Editing a minibinder against SsgA

The target is sporulation and cell division protein SsgA.

Target sequence: MRRLSRVPVQGPGAPTVATSLDLQLVVAPGADVPVAACLRYDVRDPYAVFLDIHVGLDAPIVWTFARELLATGVREWAGVGDVTVHPGPGGAQHVYVALRGESGGAVLRARSSDIGGFLWRTERLVPIGSERKHFDLDLLLCRLLRHPAPSRAEGCDCRPRGSSAE

Starting binder sequence: SGKIFYTKRLKAEDGLTLTLIFEKPDPEEYSEEEIEEEKEESEEIKERVADALREQGYDDLAEELEKVFDEPLEKNFVIRPIVPRR

In silico complex, binder last:
Amino acid sequence: MRRLSRVPVQGPGAPTVATSLDLQLVVAPGADVPVAACLRYDVRDPYAVFLDIHVGLDAPIVWTFARELLATGVREWAGVGDVTVHPGPGGAQHVYVALRGESGGAVLRARSSDIGGFLWRTERLVPIGSERKHFDLDLLLCRLLRHPAPSRAEGCDCRPRGSSAE
Amino acid sequence: SGKIFYTKRLKAEDGLTLTLIFEKPDPEEYSEEEIEEEKEESEEIKERVADALREQGYDDLAEELEKVFDEPLEKNFVIRPIVPRR
């Protein structure tokens, strides 16, 4: 069963996909902790997905990794290094995302149908294998040159040069 | 076997983060010529990103990026920089 996911309504700007997830964080032996999260895709970063994890801090913890890693990980163990994705034992109801950070690792469990629905929506914007058509190095550099260090603005494409980030 | 993905995060002291995706292409899907073309593109991306970082005063991050490209995890990996918005 595919879960209906809300796509954020945005004004002029790059197409995005976002879906809210209720994940289970495996943080202690024998217990899962429910965690609110948001999985996002932006056509301007066509190879990547963003996972916002809301752990009770002022701002979410954001992880960035390959969309295709997520897509492969629904079916089999995928990835090395800081992010791996794999299905649950015995198949197909759950997907596990393992994150390795500076302070240790975390494992998040999601329903496969939620991940599949998100990926399906992203592929309608940019099919896997077609990402190069949407990759724009000049746009990436524009975002990099206009990213002042101390501030964060969600949904911002490029900040005007010389404007303060608030 | 298929494609293999490795993720590396580079962070500046002020919070700017650059996420790199390393792909090892599936040799059943790509010729040696196609892989070499992807490596050449990856090198151009690295050079232009490093230049932009230095223009903004992120010299240490630019040097770190260049070191990552100089010491690939596998000879056949392709690197695709991604800048998280922050």
């Amino acid at each position: 069963m595919r879960r209906l996911s809300r796509v954020p309504v945005q004004g002029p700007g790059a197409p995005t996909v976002a879906t809210s997830l209720d994940l289970q964080l495996v943080v202690a032996p024998g217990a899962d902790v429910p965690v609110a999260a948001c999985l996002r895709y932006d056509v301007r970063d066509p190879y990547a997905v963003f996972l916002d994890i809301h752990v009770g801090l002022d701002a979410p913890i954001v992880w960035t990794f390959a969309r295709e890693l997520l897509a492969t990980g629904v079916r089999e163990w995928a990835g090395v290094g800081d992010v791996t994705v794999h299905p649950g034992p015995g198949g197909a109801q759950h997907v596990y995302v393992a994150l390795r950070g500076e302070s240790g690792g975390a494992v998040l469990r999601a329903r496969s149908s939620d991940i599949g629905g998100f990926l399906w929506r992203t592929e309608r914007l940019v099919p896997i294998g077609s990402e190069r058509k949407h990759f724009d190095l000049d746009l990436l550099l524009c975002r990099l040159l206009r990213h002042p260090a101390p501030s964060r603005a969600e949904g911002c494409d490029c900040r005007p040069r010389g404007s303060s980030a608030e | 076997s298929g494609k293999i993905f490795y993720t590396k995060r580079l962070k500046a002291e002020d919070g700017l983060t650059l996420t790199l995706i390393f792909e090892k292409p599936d040799p059943e899907e790509y010729s040696e010529e196609e892989i070499e073309e992807e490596k050449e593109e990856s090198e151009e991306i690295k050079e232009r990103v490093a230049d932009a970082l230095r223009e903004q005063g992120y010299d240490d991050l630019a040097e770190e990026l260049e070191k990552v490209f100089d010491e690939p995890l596998e000879k056949n990996f392709v690197i695709r920089p991604i800048v998280p918005r922050r």

All structures and binding effects here are computed predictions, not measurements.

The first variant is p.Ile21Leu/p.Val83Ala. Binder Ile21 rests on target Ala66, and binder Val83 on target Leu140 and Leu144. Predicted binding is about unchanged, so the starting design remains the reference, which only an improved variant replaces. The leucine adds target Tyr47, Ala48 and Phe65, while the alanine shifts to target Asp45 and Arg143; gains and losses may cancel.

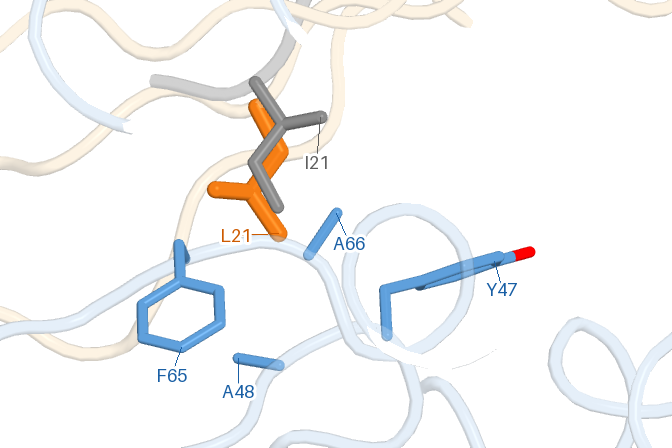
Binder p.Ile21Leu (old side chain gray, new orange) with target Tyr47, Ala48, Phe65 and Ala66 (blue). Only one of the repeated predictions is pictured each time, with dashes for its possible hydrogen bonds; the text follows the consensus of the predictions, so the two can differ.

In p.Ile21Leu/p.Val49Ala/p.Pro81Lys, the same leucine edit joins changes to a valine and a proline that graze the target's hydrophobic stretch from Phe135 to Leu144. Introduce these and predicted binding declines steeply. No reliable pose emerges, perhaps because a smaller side chain and a charged one suit that surface poorly.

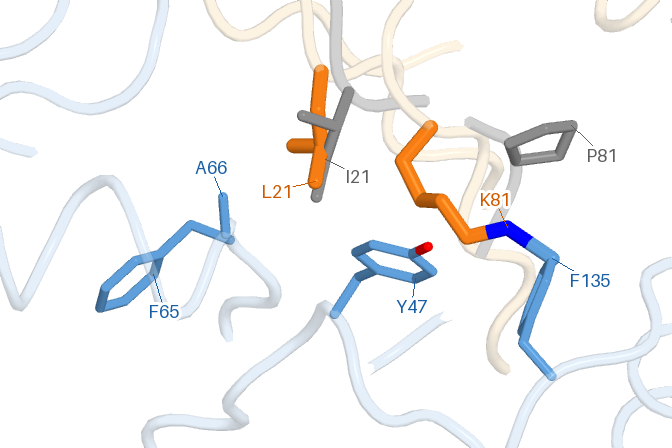
Binder p.Ile21Leu/p.Pro81Lys with target Tyr47, Phe65, Ala66 and Phe135.

Next, p.Tyr58Arg/p.Lys67Glu changes a loop tyrosine brushing target His147 and a helix lysine with no stable target partner. This variant is predicted to be about level with the reference. Neither replacement engages the target more closely, which may explain why.

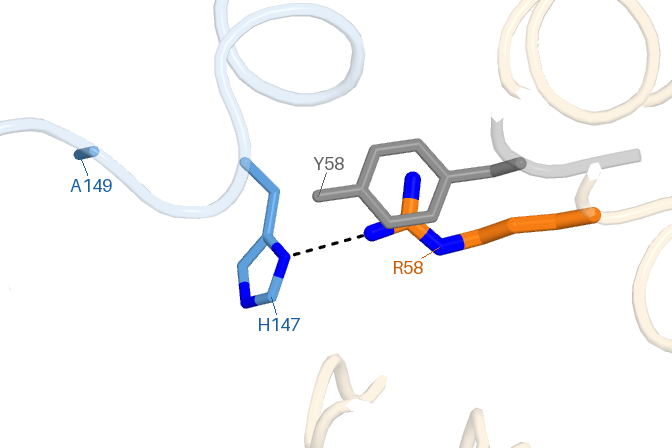
Binder p.Tyr58Arg with target His147 and Ala149.

Variant p.Phe5His/p.Lys8Met alters the binder's first strand. The phenylalanine lies against target Glu68 and Leu69 and pairs backbones with target Val80; the lysine grazes target Asp82. Relative to the reference, predicted binding deteriorates. These contacts all survive, so they do not explain the drop, though polar histidine may suit the target leucine less well.

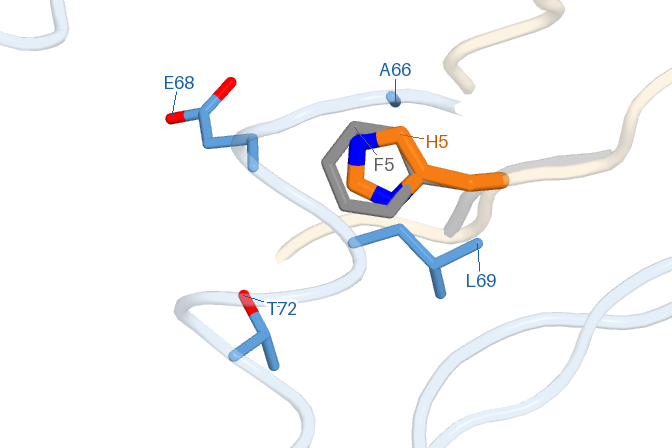
Binder p.Phe5His with target Ala66, Glu68, Leu69 and Thr72.

The single edit p.Arg48Lys replaces a helix arginine that covers target Leu137 and Leu141 and forms a salt bridge with target Asp138. Make it and you get no real shift in predicted binding. Lysine keeps only the Leu141 contact, suggesting that the bridge is dispensable.

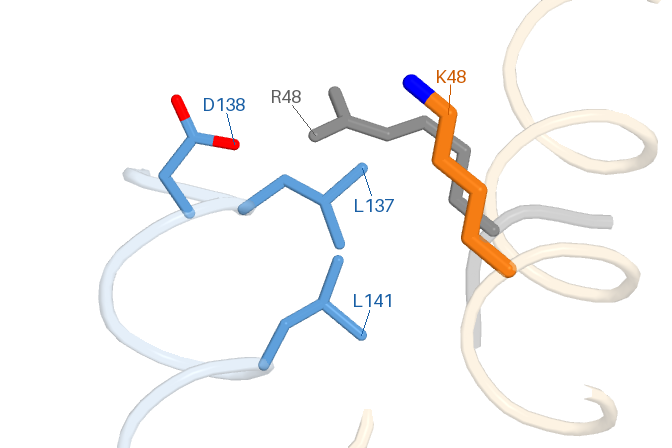
Binder p.Arg48Lys with target Leu137, Asp138 and Leu141.

In p.Lys8Ile/p.Glu38Tyr, the old lysine skims target Asp82 and the glutamate pairs with target Arg132. The prediction is much looser binding than the reference. Isoleucine still skims, but tyrosine finds no lasting partner and the binder shifts. Losing the charge pair is a plausible cause, although neither edit is tested alone.

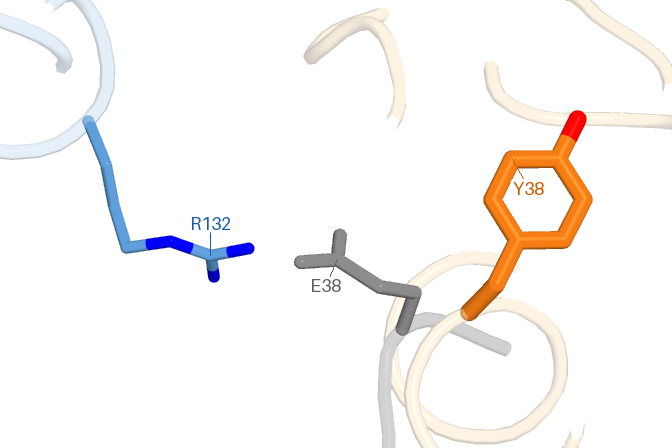
Binder p.Glu38Tyr with target Arg132.

With p.Lys3Asn, the binder gives up a loop lysine that leans on target Glu68 and forms a salt bridge to it. Modelled binding stays about the same. Asparagine hardly reaches the glutamate, so this bridge probably adds little.

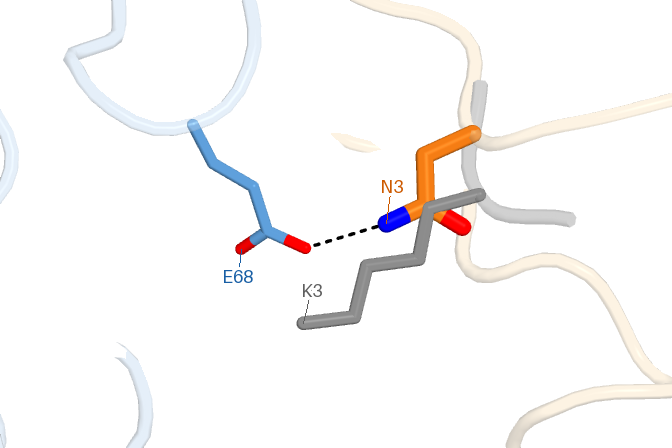
Binder p.Lys3Asn with target Glu68.

Variant p.Thr7Phe/p.Asp14Phe changes a strand threonine lightly touching target residues including Phe65, Leu69 and Asp82, and a loop aspartate near target Pro150. Introduce both and predicted binding falls sharply. The complex cannot be placed with confidence; a bulky ring may not fit the threonine's enclosed site, but either edit could be responsible.

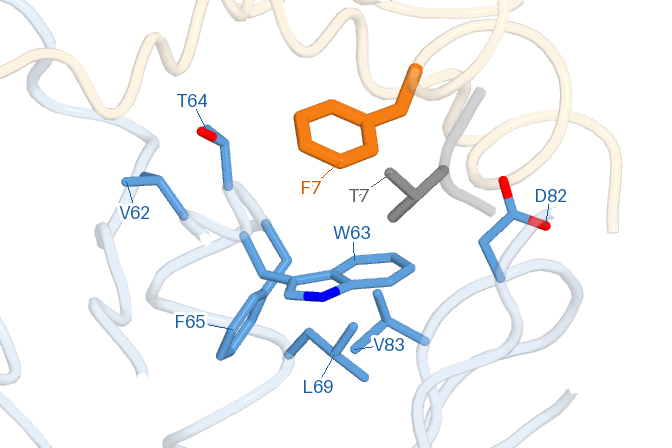
Binder p.Thr7Phe, overlaid on the reference pose, with target residues including Thr64, Phe65, Leu69 and Asp82.

The edit p.Arg9Glu reverses the charge of a strand residue resting on target Trp63. It is predicted to bind more tightly and becomes the reference. Glutamate has no persistent target contact, but binder Pro84 now meets target Leu140, and binder Arg86 hydrogen-bonds to the backbone of target Leu144. The benefit seems indirect.

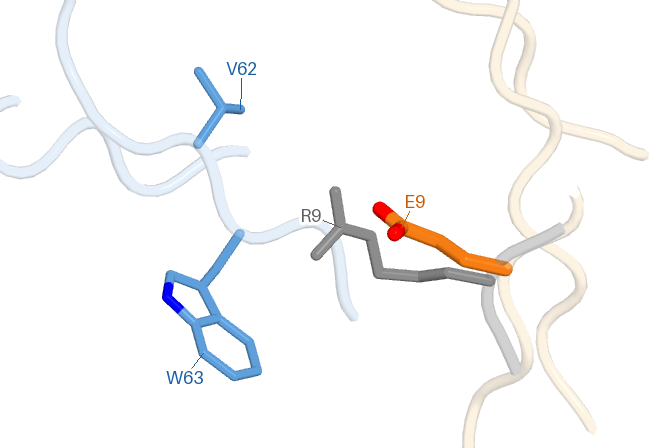
Binder p.Arg9Glu with target Val62 and Trp63.

In p.Arg48Tyr/p.Arg85Ile, the first arginine contacts target Leu137, Asp138 and Leu141, and the second target Val62. Against the new reference, computed binding deteriorates greatly. Tyrosine keeps those partners, but isoleucine disengages, the pose moves and the bond to target Leu144 disappears. Disturbance of the binder's C-terminal strand may contribute.

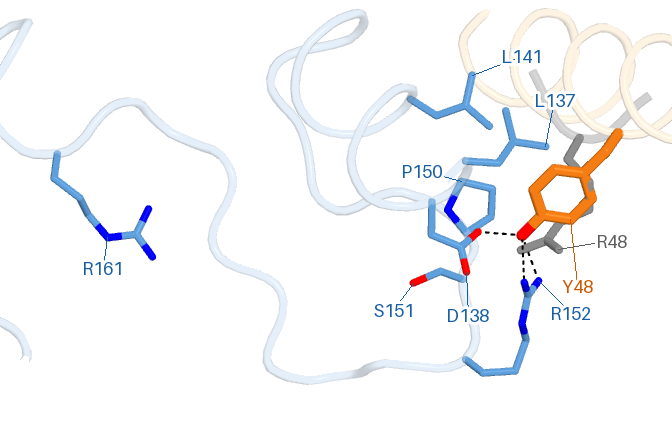
Binder p.Arg48Tyr with target residues including Leu137, Asp138 and Leu141.

Variant p.Lys3Trp/p.Glu41Thr replaces the salt-bridge partners of target Glu68 and Arg132, respectively. Together they bring a large decline in predicted binding. Both bridges vanish, as does the bond to target Leu144. Since asparagine is tolerated at binder position 3, tryptophan's bulk or the missing glutamate is a likelier cause than the missing lysine.

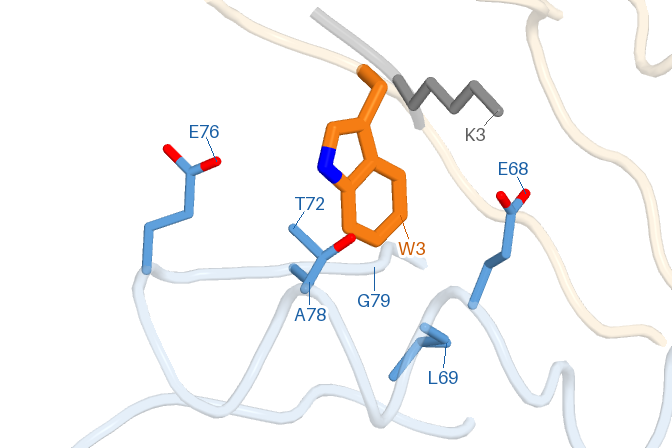
Binder p.Lys3Trp with target residues including Glu68, Leu69 and Thr72.

Next, p.Ile4Arg/p.Arg48Ala changes an isoleucine lying on target Val80 and the arginine spanning target Leu137, Asp138 and Leu141. Binding is expected to be looser than the reference. The new arginine merely brushes target Glu68, and alanine retains only target Leu141, so reduced hydrophobic cover at either site may matter.

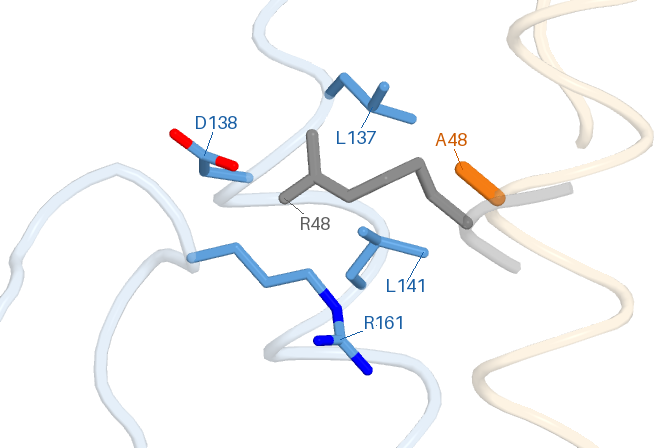
Binder p.Arg48Ala with target Leu137, Asp138, Leu141 and Arg161.

In p.Pro25Leu/p.Glu37Lys/p.Glu64Arg, only binder Glu37 starts with even a faint contact, to target Arg132. Predicted binding improves, and all three edits enter the reference. The leucine and lysine have no stable target partners, while the arginine forms a salt bridge with target Glu102. Binder Thr7 also gains backbone hydrogen bonds with target Val80 and Asp82. The bridge or the strand pairing could help, but no single edit can be credited.

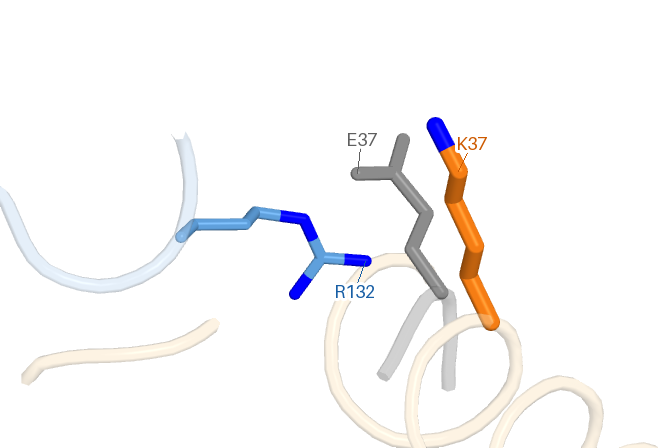
Binder p.Glu37Lys with target Arg132.

Variant p.Lys11Arg/p.Arg48Met changes a lysine whose backbone bonds to target Glu102, and again the arginine over target Leu137, Asp138 and Leu141. Introduce the pair and you get better predicted binding, so both carry forward. Binder Arg11 has no steady target contact, while methionine keeps both leucines without the salt bridge. Binder Thr7 loses its backbone bond to target Val80 but gains contact with target Phe65 and a side-chain bond to target Asp82. A flexible nonpolar chain plausibly suits the leucines, though its effect is not isolated.

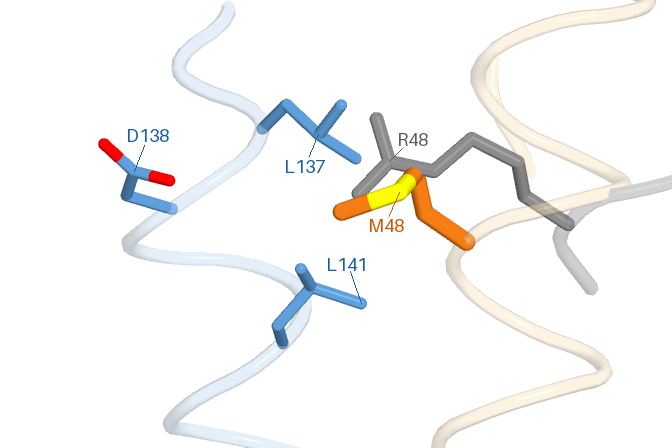
Binder p.Arg48Met with target Leu137, Asp138 and Leu141.

In p.Thr7His/p.Glu23Arg/p.Glu38Asp, the threonine holds target Phe65 and Asp82, the first glutamate sits near like-charged target Glu68, and the second pairs with target Arg132. This variant is predicted to be far looser than the reference. Arginine bridges to target Glu68 and aspartate preserves the other pair, while histidine stays on target Phe65 but trades target Asp82 for the backbone of target Ala66. Losing threonine's fit may outweigh the improved charge matching.

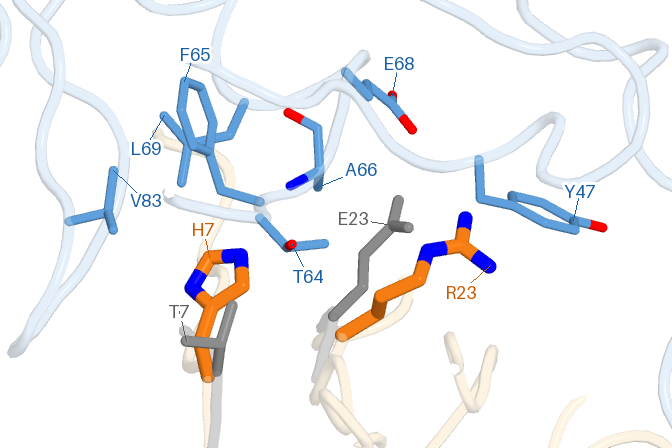
Binder p.Thr7His/p.Glu23Arg with target residues including Phe65, Ala66 and Glu68.

Variant p.Leu18Asn/p.Val49Ile/p.Ile82Met changes a leucine grazing target Leu144, a valine seated on target Leu140 and Leu144, and an isoleucine skimming target Asp45 and Leu140. Relative to the reference, modelled binding deteriorates severely. The pose shifts: asparagine loses touch, the new isoleucine keeps only target Leu140, and methionine meets target Ala48 and Thr64. Disrupted packing around target Leu144 is one possible reason.

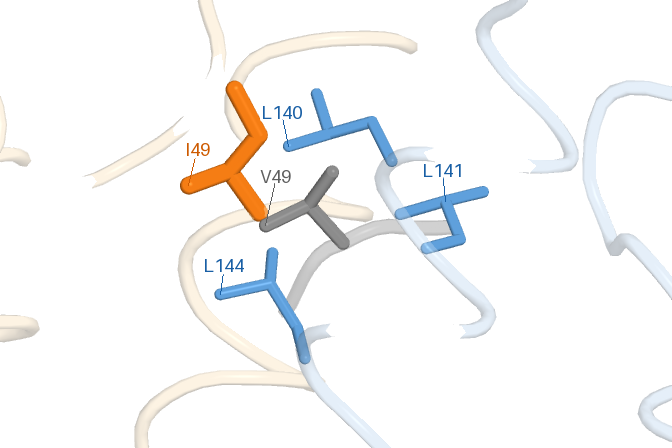
Binder p.Val49Ile with target Leu140, Leu141 and Leu144.

The best design carries p.Arg9Glu/p.Lys11Arg/p.Pro25Leu/p.Glu37Lys/p.Arg48Met/p.Glu64Arg. It is predicted to bind far better than the start, with a confidently modelled interface.

Final binder sequence: SGKIFYTKELRAEDGLTLTLIFEKLDPEEYSEEEIEKEKEESEEIKEMVADALREQGYDDLAERLEKVFDEPLEKNFVIRPIVPRR

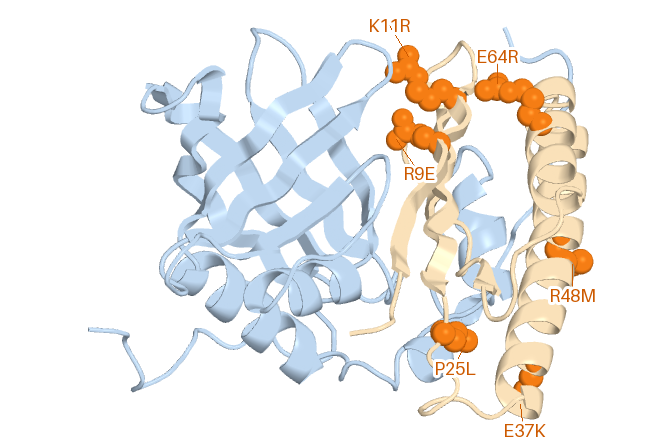
The final complex, with the target pale blue, the binder pale orange and side chains that differ from the start as orange spheres.

Against SsgA, the predictions favor a first binder strand that hydrogen-bonds along target Val80 and Asp82, with aromatic binder Phe5 over target Leu69 and small, polar binder Thr7 beside target Phe65. They favor nonpolar side chains at binder Ile21 and Val83 around target Ala48, and at binder Ile45, Met48, Val49 and Pro84 across the target's Leu137, Leu140, Leu141 and Leu144. Acidic binder Glu38 and Glu41 face target Arg132, while binder Arg85 and Arg86 bond to the target backbone. Glutamate is preferred to arginine at binder position 9, the only gain traced to one edit.

Salt bridges to target Glu68 and Asp138 appear optional. With the caution that the evidence comes from combined edits, the predictions argue against rings at binder position 7, histidine at 5, removing the acids at 38 or 41, resizing the valine at 49, or replacing the arginine at 85 with isoleucine.